Biochemist: A tryptophan sits on a helix near the end of our target, a phage integrase from Pseudomonadota, or possibly one domain of it.

The target sequence is MALSYVKVRAAQPEIKVYKLADDEGMVLLVHPNGSKYWRLRYRFGGKEKILALGKYSEVSLADARARRDEARKLLAIWKVAPKYFPIMNS

The starting nanobody is EVQLVESGGGLVQPGRSLTLSCAASGFTFEKYYMGWYRQAPGKQRELVAAISKRLAFYADSVKGRFTISRDNAKNSIYLQMNSLRPEDTALYYCAAFGGGRLGLTEYWGQGTQVTVSS

Structure prediction before any mutation:
């Protein structure tokens, strides 16, 4: 289920860090100190990795989604870039 | 006409720092994803760091030591390279991709040599 602005704002800190899922690999990490961080899970080179997308509320839900989409595009380019770039030996 | 001009390479001792610069012209800089790639002799070209408008990515081998940045006012990207190792020796290329009205457009610089040795 996708997050909403209300759910993001209302998320309360707990004793342990926890995560609330949005779509396409993005999560909101809620730290016990009350801080909230946008993270993107992705795979690269067969390994699962995490990209920080920013801190709520400096980065809104809409901005985090835009950054997720930007990151997914950059990762796609990065993954195929060696195939499209010729070897330059001159 | 598109140009990407790298500078700042040189010979340095292990553990030292260098800053590479890439000046771009001939395209709408803000719309392009930019990156640094490197190629050691006999090896394939590999990604070092890439930067979009808001996000930066790093190869595992340089994460924590290298920092990519961009200055849209100067149409430039930079690579701050700290704690250099002999394995970082390579020809370093600036690249631009993902721009234009339709599809991807790819541009490469001629490279700047970084040599790390005792």
């Amino acid at each position: 289920m996708a997050l909403s602005y209300v759910k993001v704002r209302a998320a309360q800190p707990e004793i342990k860090v926890y995560k609330l899922a949005d779509d396409e690999g993005m999560v909101l990490l809620v730290h016990p100190n009350g801080s909230k961080y946008w993270r993107l899970r992705y795979r690269f080179g067969g390994k699962e990795k995490i990209l920080a997308l920013g801190k709520y509320s400096e980065v809104s839900l809409a901005d985090a989604r835009a950054r997720r989409d930007e990151a997914r595009k950059l990762l796609a380019i990065w993954k195929v870039a060696p195939k499209y770039f010729p070897i330059m030996n001159s | 006409e598109v140009q990407l001009v790298e500078s700042g390479g040189g010979l340095v001792q292990p553990g030292r720092s260098l800053t590479l610069s890439c000046a771009a012209s001939g395209f709408t800089f803000e719309k392009y994803y930019m990156g640094w790639y490197r190629q050691a002799p006999g090896k394939q070209r590999e990604l070092v760091a890439a930067i979009s408008k808001r996000l930066a990515f790093y190869a595992d081998s340089v994460k924590g030591r290298f920092t990519i940045s961009r200055d849209n006012a100067k149409n430039s990207i930079y690579l701050q390279m700290n704690s250099l190792r002999p394995e970082d020796t390579a020809l370093y290329y600036c690249a631009a991709f993902g721009g234009g009205r339709l599809g991807l457009t790819e541009y490469w610089g001629q490279g700047t040599q970084v040599t790390v040795s005792s």

How are the candidates judged?

Structural biologist: Structures and outcomes are all computed, not measured, with each effect coming from a comparison of modelled interfaces. Each candidate mutates the best nanobody so far, the working design, and is compared with it. Numbering is sequential along each chain.

Biochemist: What does R54W, in CDR2, do?

Structural biologist: The starting nanobody has no reliable placement, so its Arg54 has no assignable partners. Predicted binding is unchanged, and the placement stays uncertain.

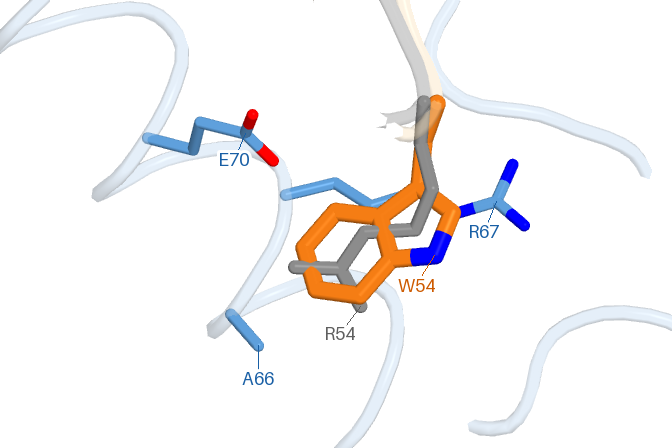
R54W is shown with the old side chain gray, the new one orange, and target Ala66, Arg67 and Glu70 blue. These views use one predicted model apiece and draw its polar contacts as dashes; the text counts only contacts that most of the models share.

Biochemist: And I51T, in the same loop?

Structural biologist: The contacts of nanobody Ile51 are equally unknown. Predicted affinity holds level, still without a convincing docking.

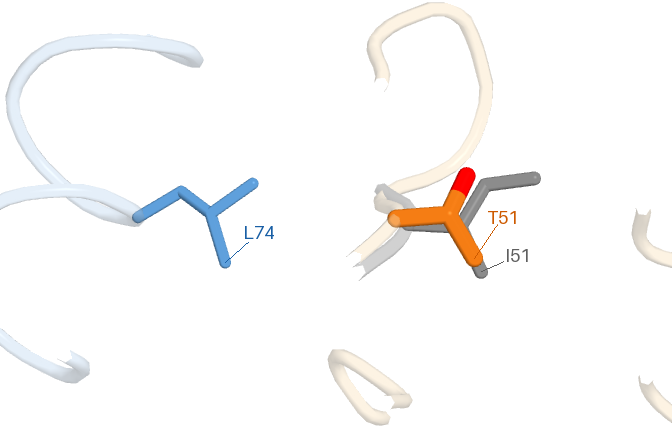
I51T is shown with target Leu74.

Biochemist: What about R54V with G98D, in CDR3?

Structural biologist: Neither original residue can be placed against the target. The pair is expected to make no difference, and the complex remains unsettled.

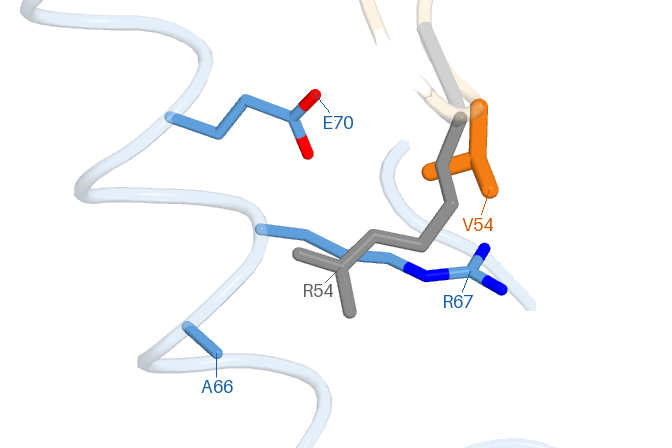
R54V is shown with target Ala66, Arg67 and Glu70.

Biochemist: And L55V, in CDR2?

Structural biologist: Nanobody Leu55 also lacks defined partners. This mutation is predicted to improve binding and enters the working design. The nanobody now docks confidently, with valine against target Arg67, Ala71 and Leu74. The shorter side chain may let the loop settle onto the helix.

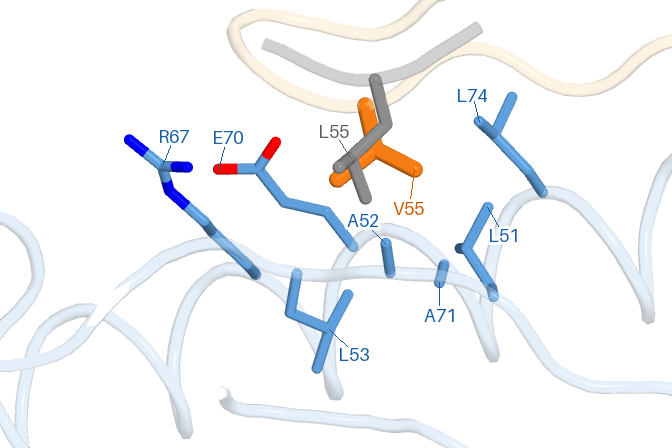
L55V is shown with target Arg67, Glu70, Ala71 and Leu74.

Biochemist: What about T105F, in CDR3?

Structural biologist: Nanobody Thr105 makes no lasting contact. Predicted binding stays similar. Phenylalanine finds no steady partner either, though the pose shifts and nanobody Arg45 leaves target Phe85.

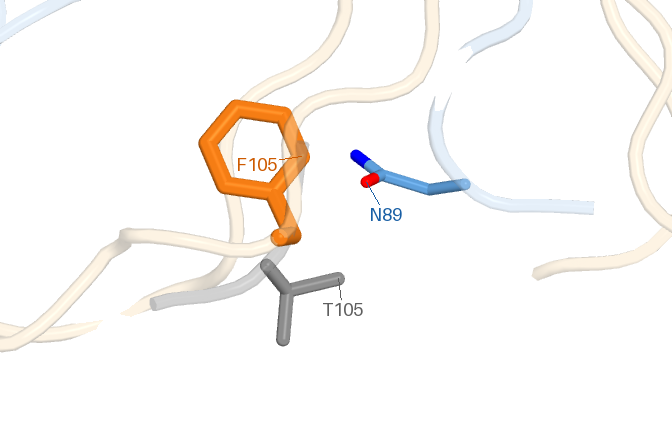
T105F is shown with target Asn89.

Biochemist: And R54N?

Structural biologist: Nanobody Arg54 rests against target Arg67, a like charge, and Glu70, with which it forms a salt bridge and a backbone hydrogen bond. Predicted affinity hardly moves. Asparagine keeps the packing and backbone bond and swaps the bridge for a hydrogen bond. Lost attraction and relieved repulsion may cancel.

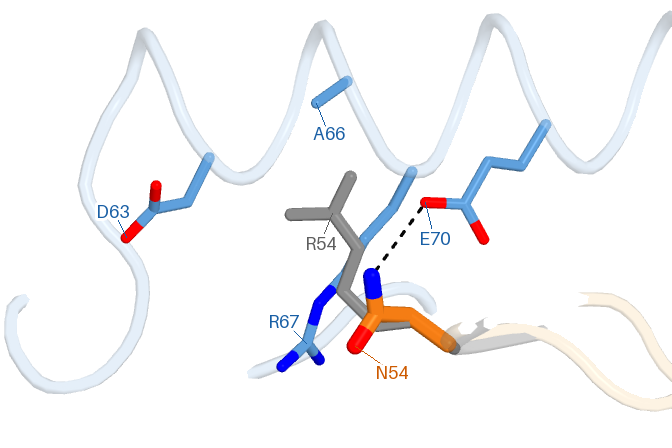
R54N is shown with target Arg67 and Glu70.

Biochemist: Next door, K53N?

Structural biologist: Nanobody Lys53 only grazes target Glu70. The expected effect is neutral. Asparagine is just as peripheral, although nanobody Arg54 gains a salt bridge to target Asp63.

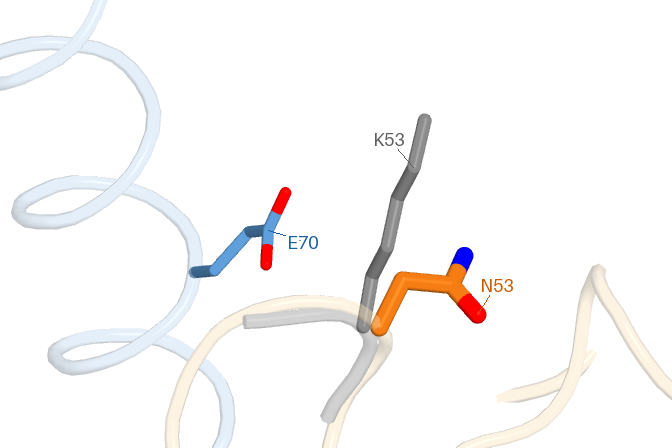
K53N is shown with target Glu70.

Biochemist: What does F97Y do in CDR3?

Structural biologist: Nanobody Phe97 leans on target Ile77. Predicted binding is much the same. Tyrosine keeps that contact, suggesting the hydroxyl adds little.

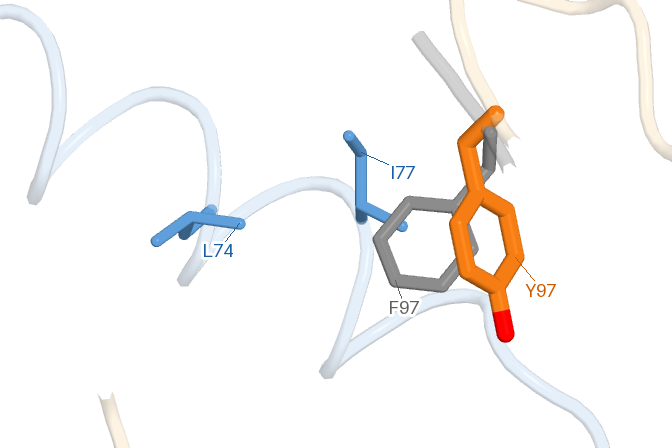
F97Y is shown with target Leu74 and Ile77.

Biochemist: And S52A, in CDR2?

Structural biologist: Nanobody Ser52 hydrogen-bonds to target Glu70 and sits against it and Leu74. Predicted affinity is steady. Alanine merely brushes both, so the hydrogen bond seems dispensable.

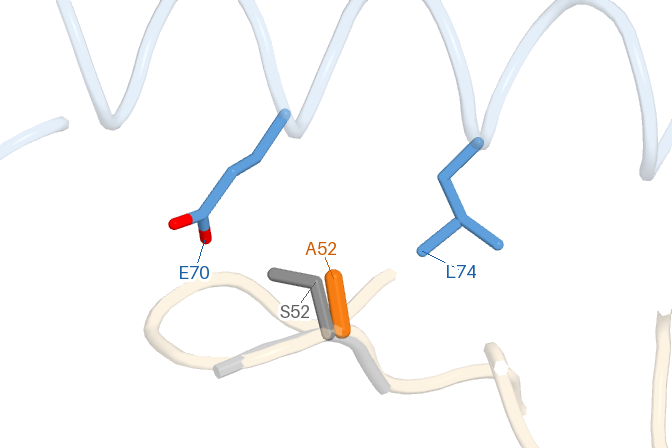
S52A is shown with target Glu70 and Leu74.

Biochemist: What about S52W?

Structural biologist: It replaces that same serine beside target Glu70 and Leu74. Predicted binding is weaker, and the nanobody loses its reliable placement. The indole is probably too bulky for the space.

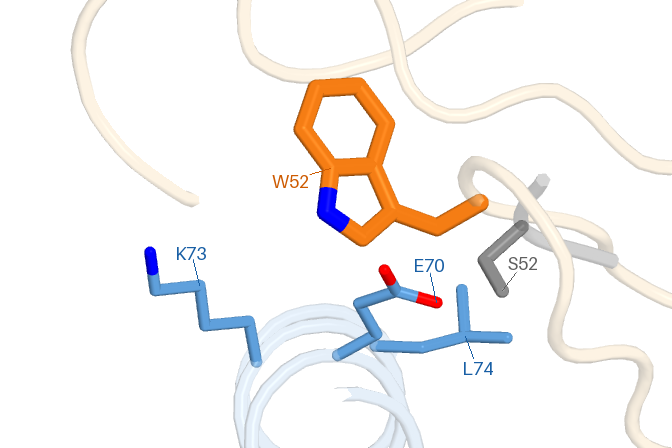
S52W is shown with target Glu70, Lys73 and Leu74.

Biochemist: And S52A together with R54V?

Structural biologist: Both original side chains bond to target Glu70. No real change in binding is predicted, so the working design still carries only L55V. Alanine lies against Glu70, while valine meets target Arg67 and keeps the backbone bond to Glu70, which may matter more than the side-chain bonds.

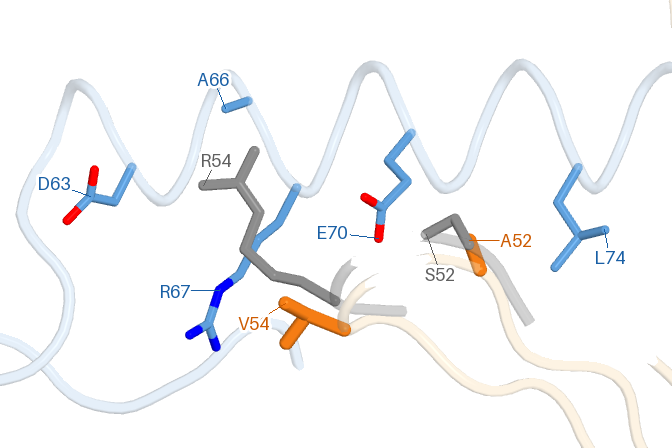
S52A and R54V are shown with target Arg67, Glu70 and Leu74.

Biochemist: What does A50T do in CDR2?

Structural biologist: Nanobody Ala50 scarcely reaches target Leu74. Predicted affinity rises sharply, and the mutation is kept. Threonine hydrogen-bonds to target Trp78 and nestles against it, and nanobody Ala59 joins in the packing. A small side chain offering both a hydroxyl and a methyl plausibly suits the indole's NH and nonpolar face.

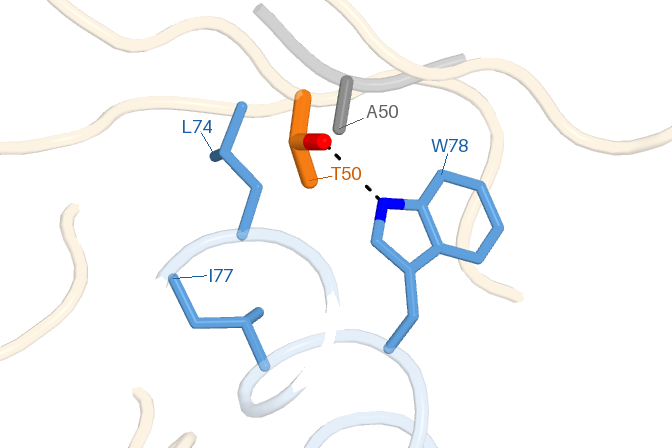
A50T is shown with target Leu74, Ile77 and Trp78.

Biochemist: And E30S, in CDR1, with F97I?

Structural biologist: Nanobody Glu30 has no stable partner, while Phe97 rests on target Ile77. The pair is expected to hurt badly. Serine makes no steady contact and isoleucine still meets Ile77, so the contacts don't explain it. Losing the aromatic ring may matter, but neither mutation is isolated.

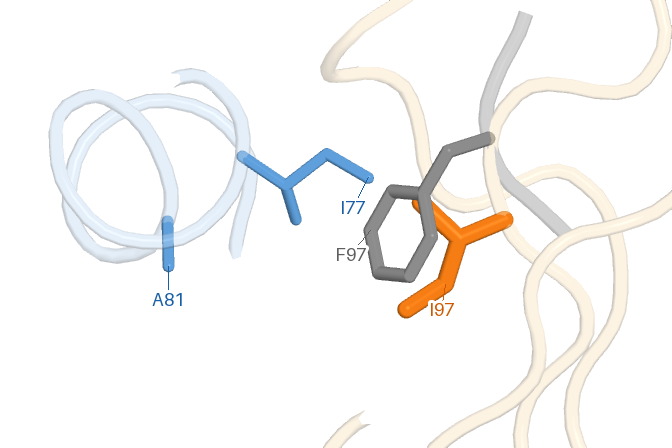
F97I is shown with target Ile77 and Ala81.

Biochemist: What about F57M in CDR2 with L104Y in CDR3?

Structural biologist: Nanobody Phe57 occupies a hydrophobic patch of target Tyr42, Leu51, Ala71, Leu74, Leu75 and Trp78, and nanobody Leu104 lies against target Tyr84. Predicted binding is stronger, and both mutations carry forward. Methionine reaches the same patch, while tyrosine only skims Tyr84. Flexible methionine might fit more comfortably, but the credit belongs to the pair.

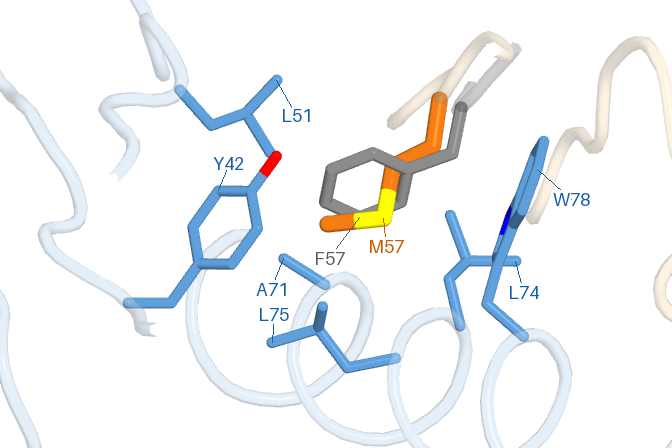
F57M is shown with target Tyr42, Leu51, Leu74, Leu75 and Trp78.

Biochemist: And Y33E, in CDR1, with F97V?

Structural biologist: Nanobody Tyr33 covers target Lys73, Leu74 and Ile77, and nanobody Phe97 covers Ile77 and Ala81. Together the mutations are predicted to impair binding. Glutamate loses Lys73 despite its opposite charge, and valine loses Ala81. The two rings probably shield this stretch of helix better.

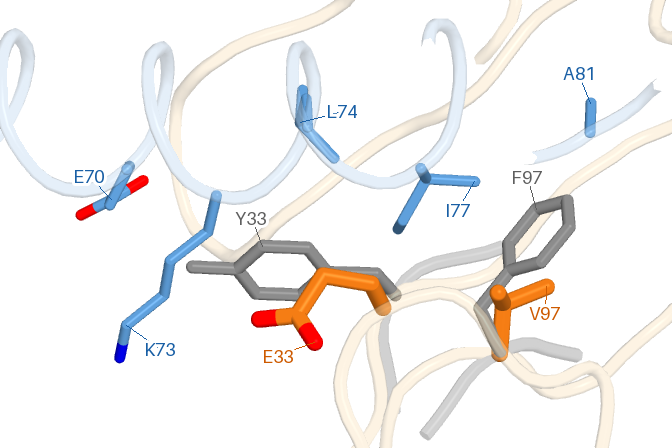
Y33E and F97V are shown with target Lys73, Leu74, Ile77 and Ala81.

Biochemist: What does T50Y do?

Structural biologist: Nanobody Thr50 holds target Trp78 through packing and a hydrogen bond. Predicted affinity falls steeply. Tyrosine touches target Leu74, Ile77 and Trp78 but loses the bond, and nanobody Met57 and Leu102 lose target Ala71 and Lys73, respectively. Its bulk likely disturbs the surrounding fit.

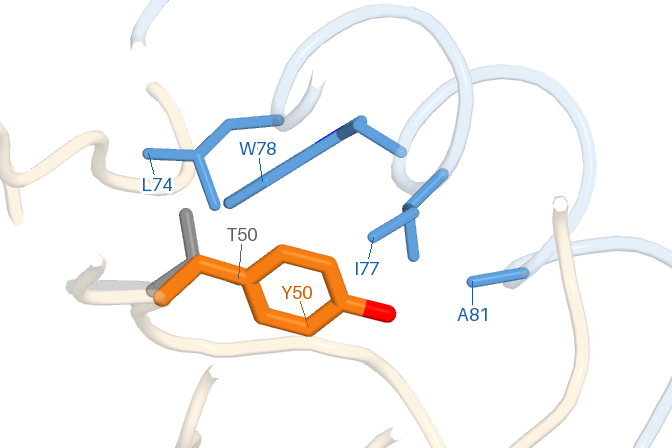
T50Y is shown with target Leu74, Ile77 and Trp78.

Biochemist: And S52M with Y58P, both in CDR2?

Structural biologist: Nanobody Ser52 contacts target Glu70 and Leu74, while nanobody Tyr58 just brushes target Trp78. Predicted binding is much weaker. The replacements keep those neighbours, but serine's hydrogen bond goes, and nanobody Met57 loses target Tyr42 and Ala71. Proline may distort the backbone, or the new methionine may crowd the loop.

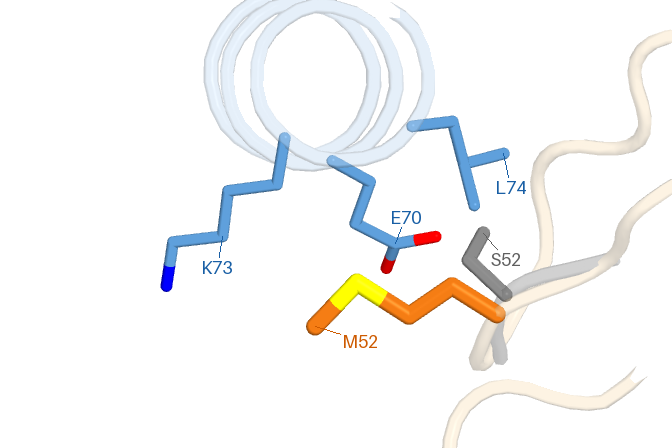
S52M is shown with target Glu70, Lys73 and Leu74.

Biochemist: What about A56I, in that loop?

Structural biologist: Nanobody Ala56 lightly touches target Leu51 and Leu74. The mutation is expected to hurt. Isoleucine grazes only Leu51, and nanobody Arg54 comes close to the like-charged target Arg67, perhaps because the extra bulk nudges the loop.

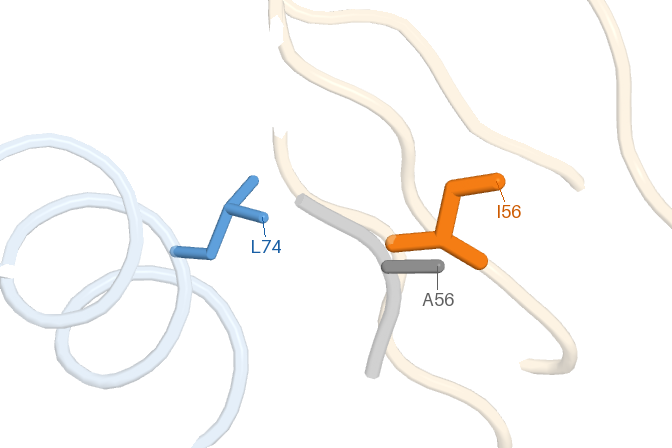
A56I is shown with target Leu74.

Biochemist: And S52M with G103D, in CDR3?

Structural biologist: Nanobody Ser52 bonds to target Glu70, and nanobody Gly103 shares a backbone-to-backbone hydrogen bond with target Ala81. Predicted affinity falls. Both bonds disappear, methionine hardly reaches target Glu70 and Leu74, and aspartate rests on target Val80. Glycine's flexibility may enable its bond, though either mutation could be responsible.

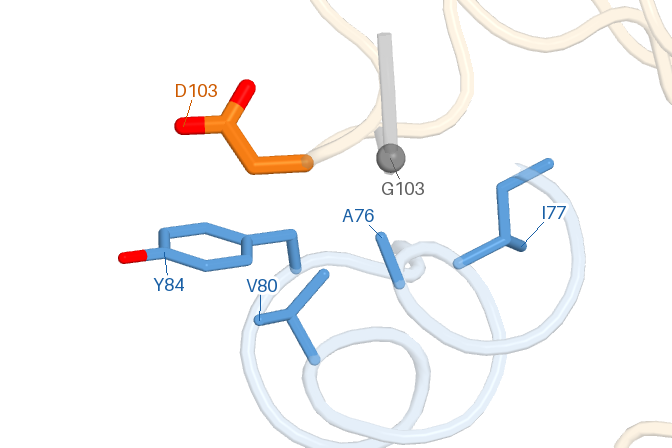
G103D is shown with target Ala76, Ile77, Val80 and Tyr84.

Biochemist: Which design comes out best overall?

Structural biologist: The one carrying A50T, L55V, F57M and L104Y. Its modelled interface is confident, and its predicted binding is far stronger than the start's.

Its sequence is EVQLVESGGGLVQPGRSLTLSCAASGFTFEKYYMGWYRQAPGKQRELVATISKRVAMYADSVKGRFTISRDNAKNSIYLQMNSLRPEDTALYYCAAFGGGRLGYTEYWGQGTQVTVSS

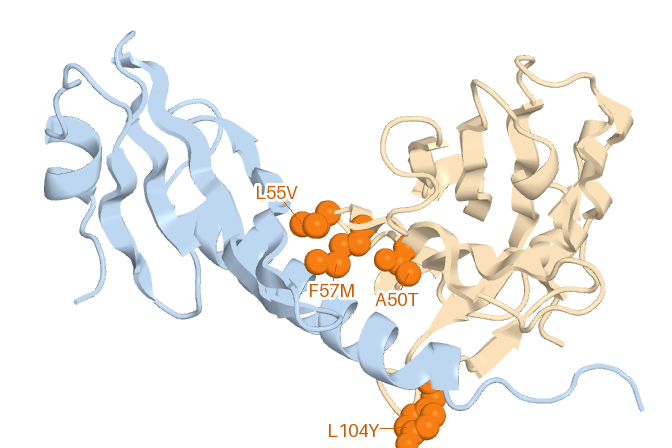
The final complex is shown with the target pale blue, the nanobody pale orange, and side chains differing from the start as orange spheres.

Biochemist: So what does this target want from a binder?

Structural biologist: The predictions favor close, mostly hydrophobic coverage of the helix around target Leu74, Ile77 and Trp78. In the nanobody's CDR2, that means threonine at 50 to bond with the tryptophan, compact valine at 55, and a sizeable nonpolar residue at 57, with methionine favored when paired with Tyr104. Positions 52 and 56 do best small, while 53 and 54 tolerate the substitutions tried.

Elsewhere they favor keeping aromatic rings at 33 and 97 and glycine at 103, although that evidence comes from paired mutations. Nanobody framework residues Tyr37, Arg45, Tyr93 and Trp108 cover target Phe85, Pro86 and Met88, and nanobody Asp60 forms a salt bridge with target Lys49, but none of these is varied. The predictions argue against bulk at 50, 52 or 56 and, less certainly, proline at 58.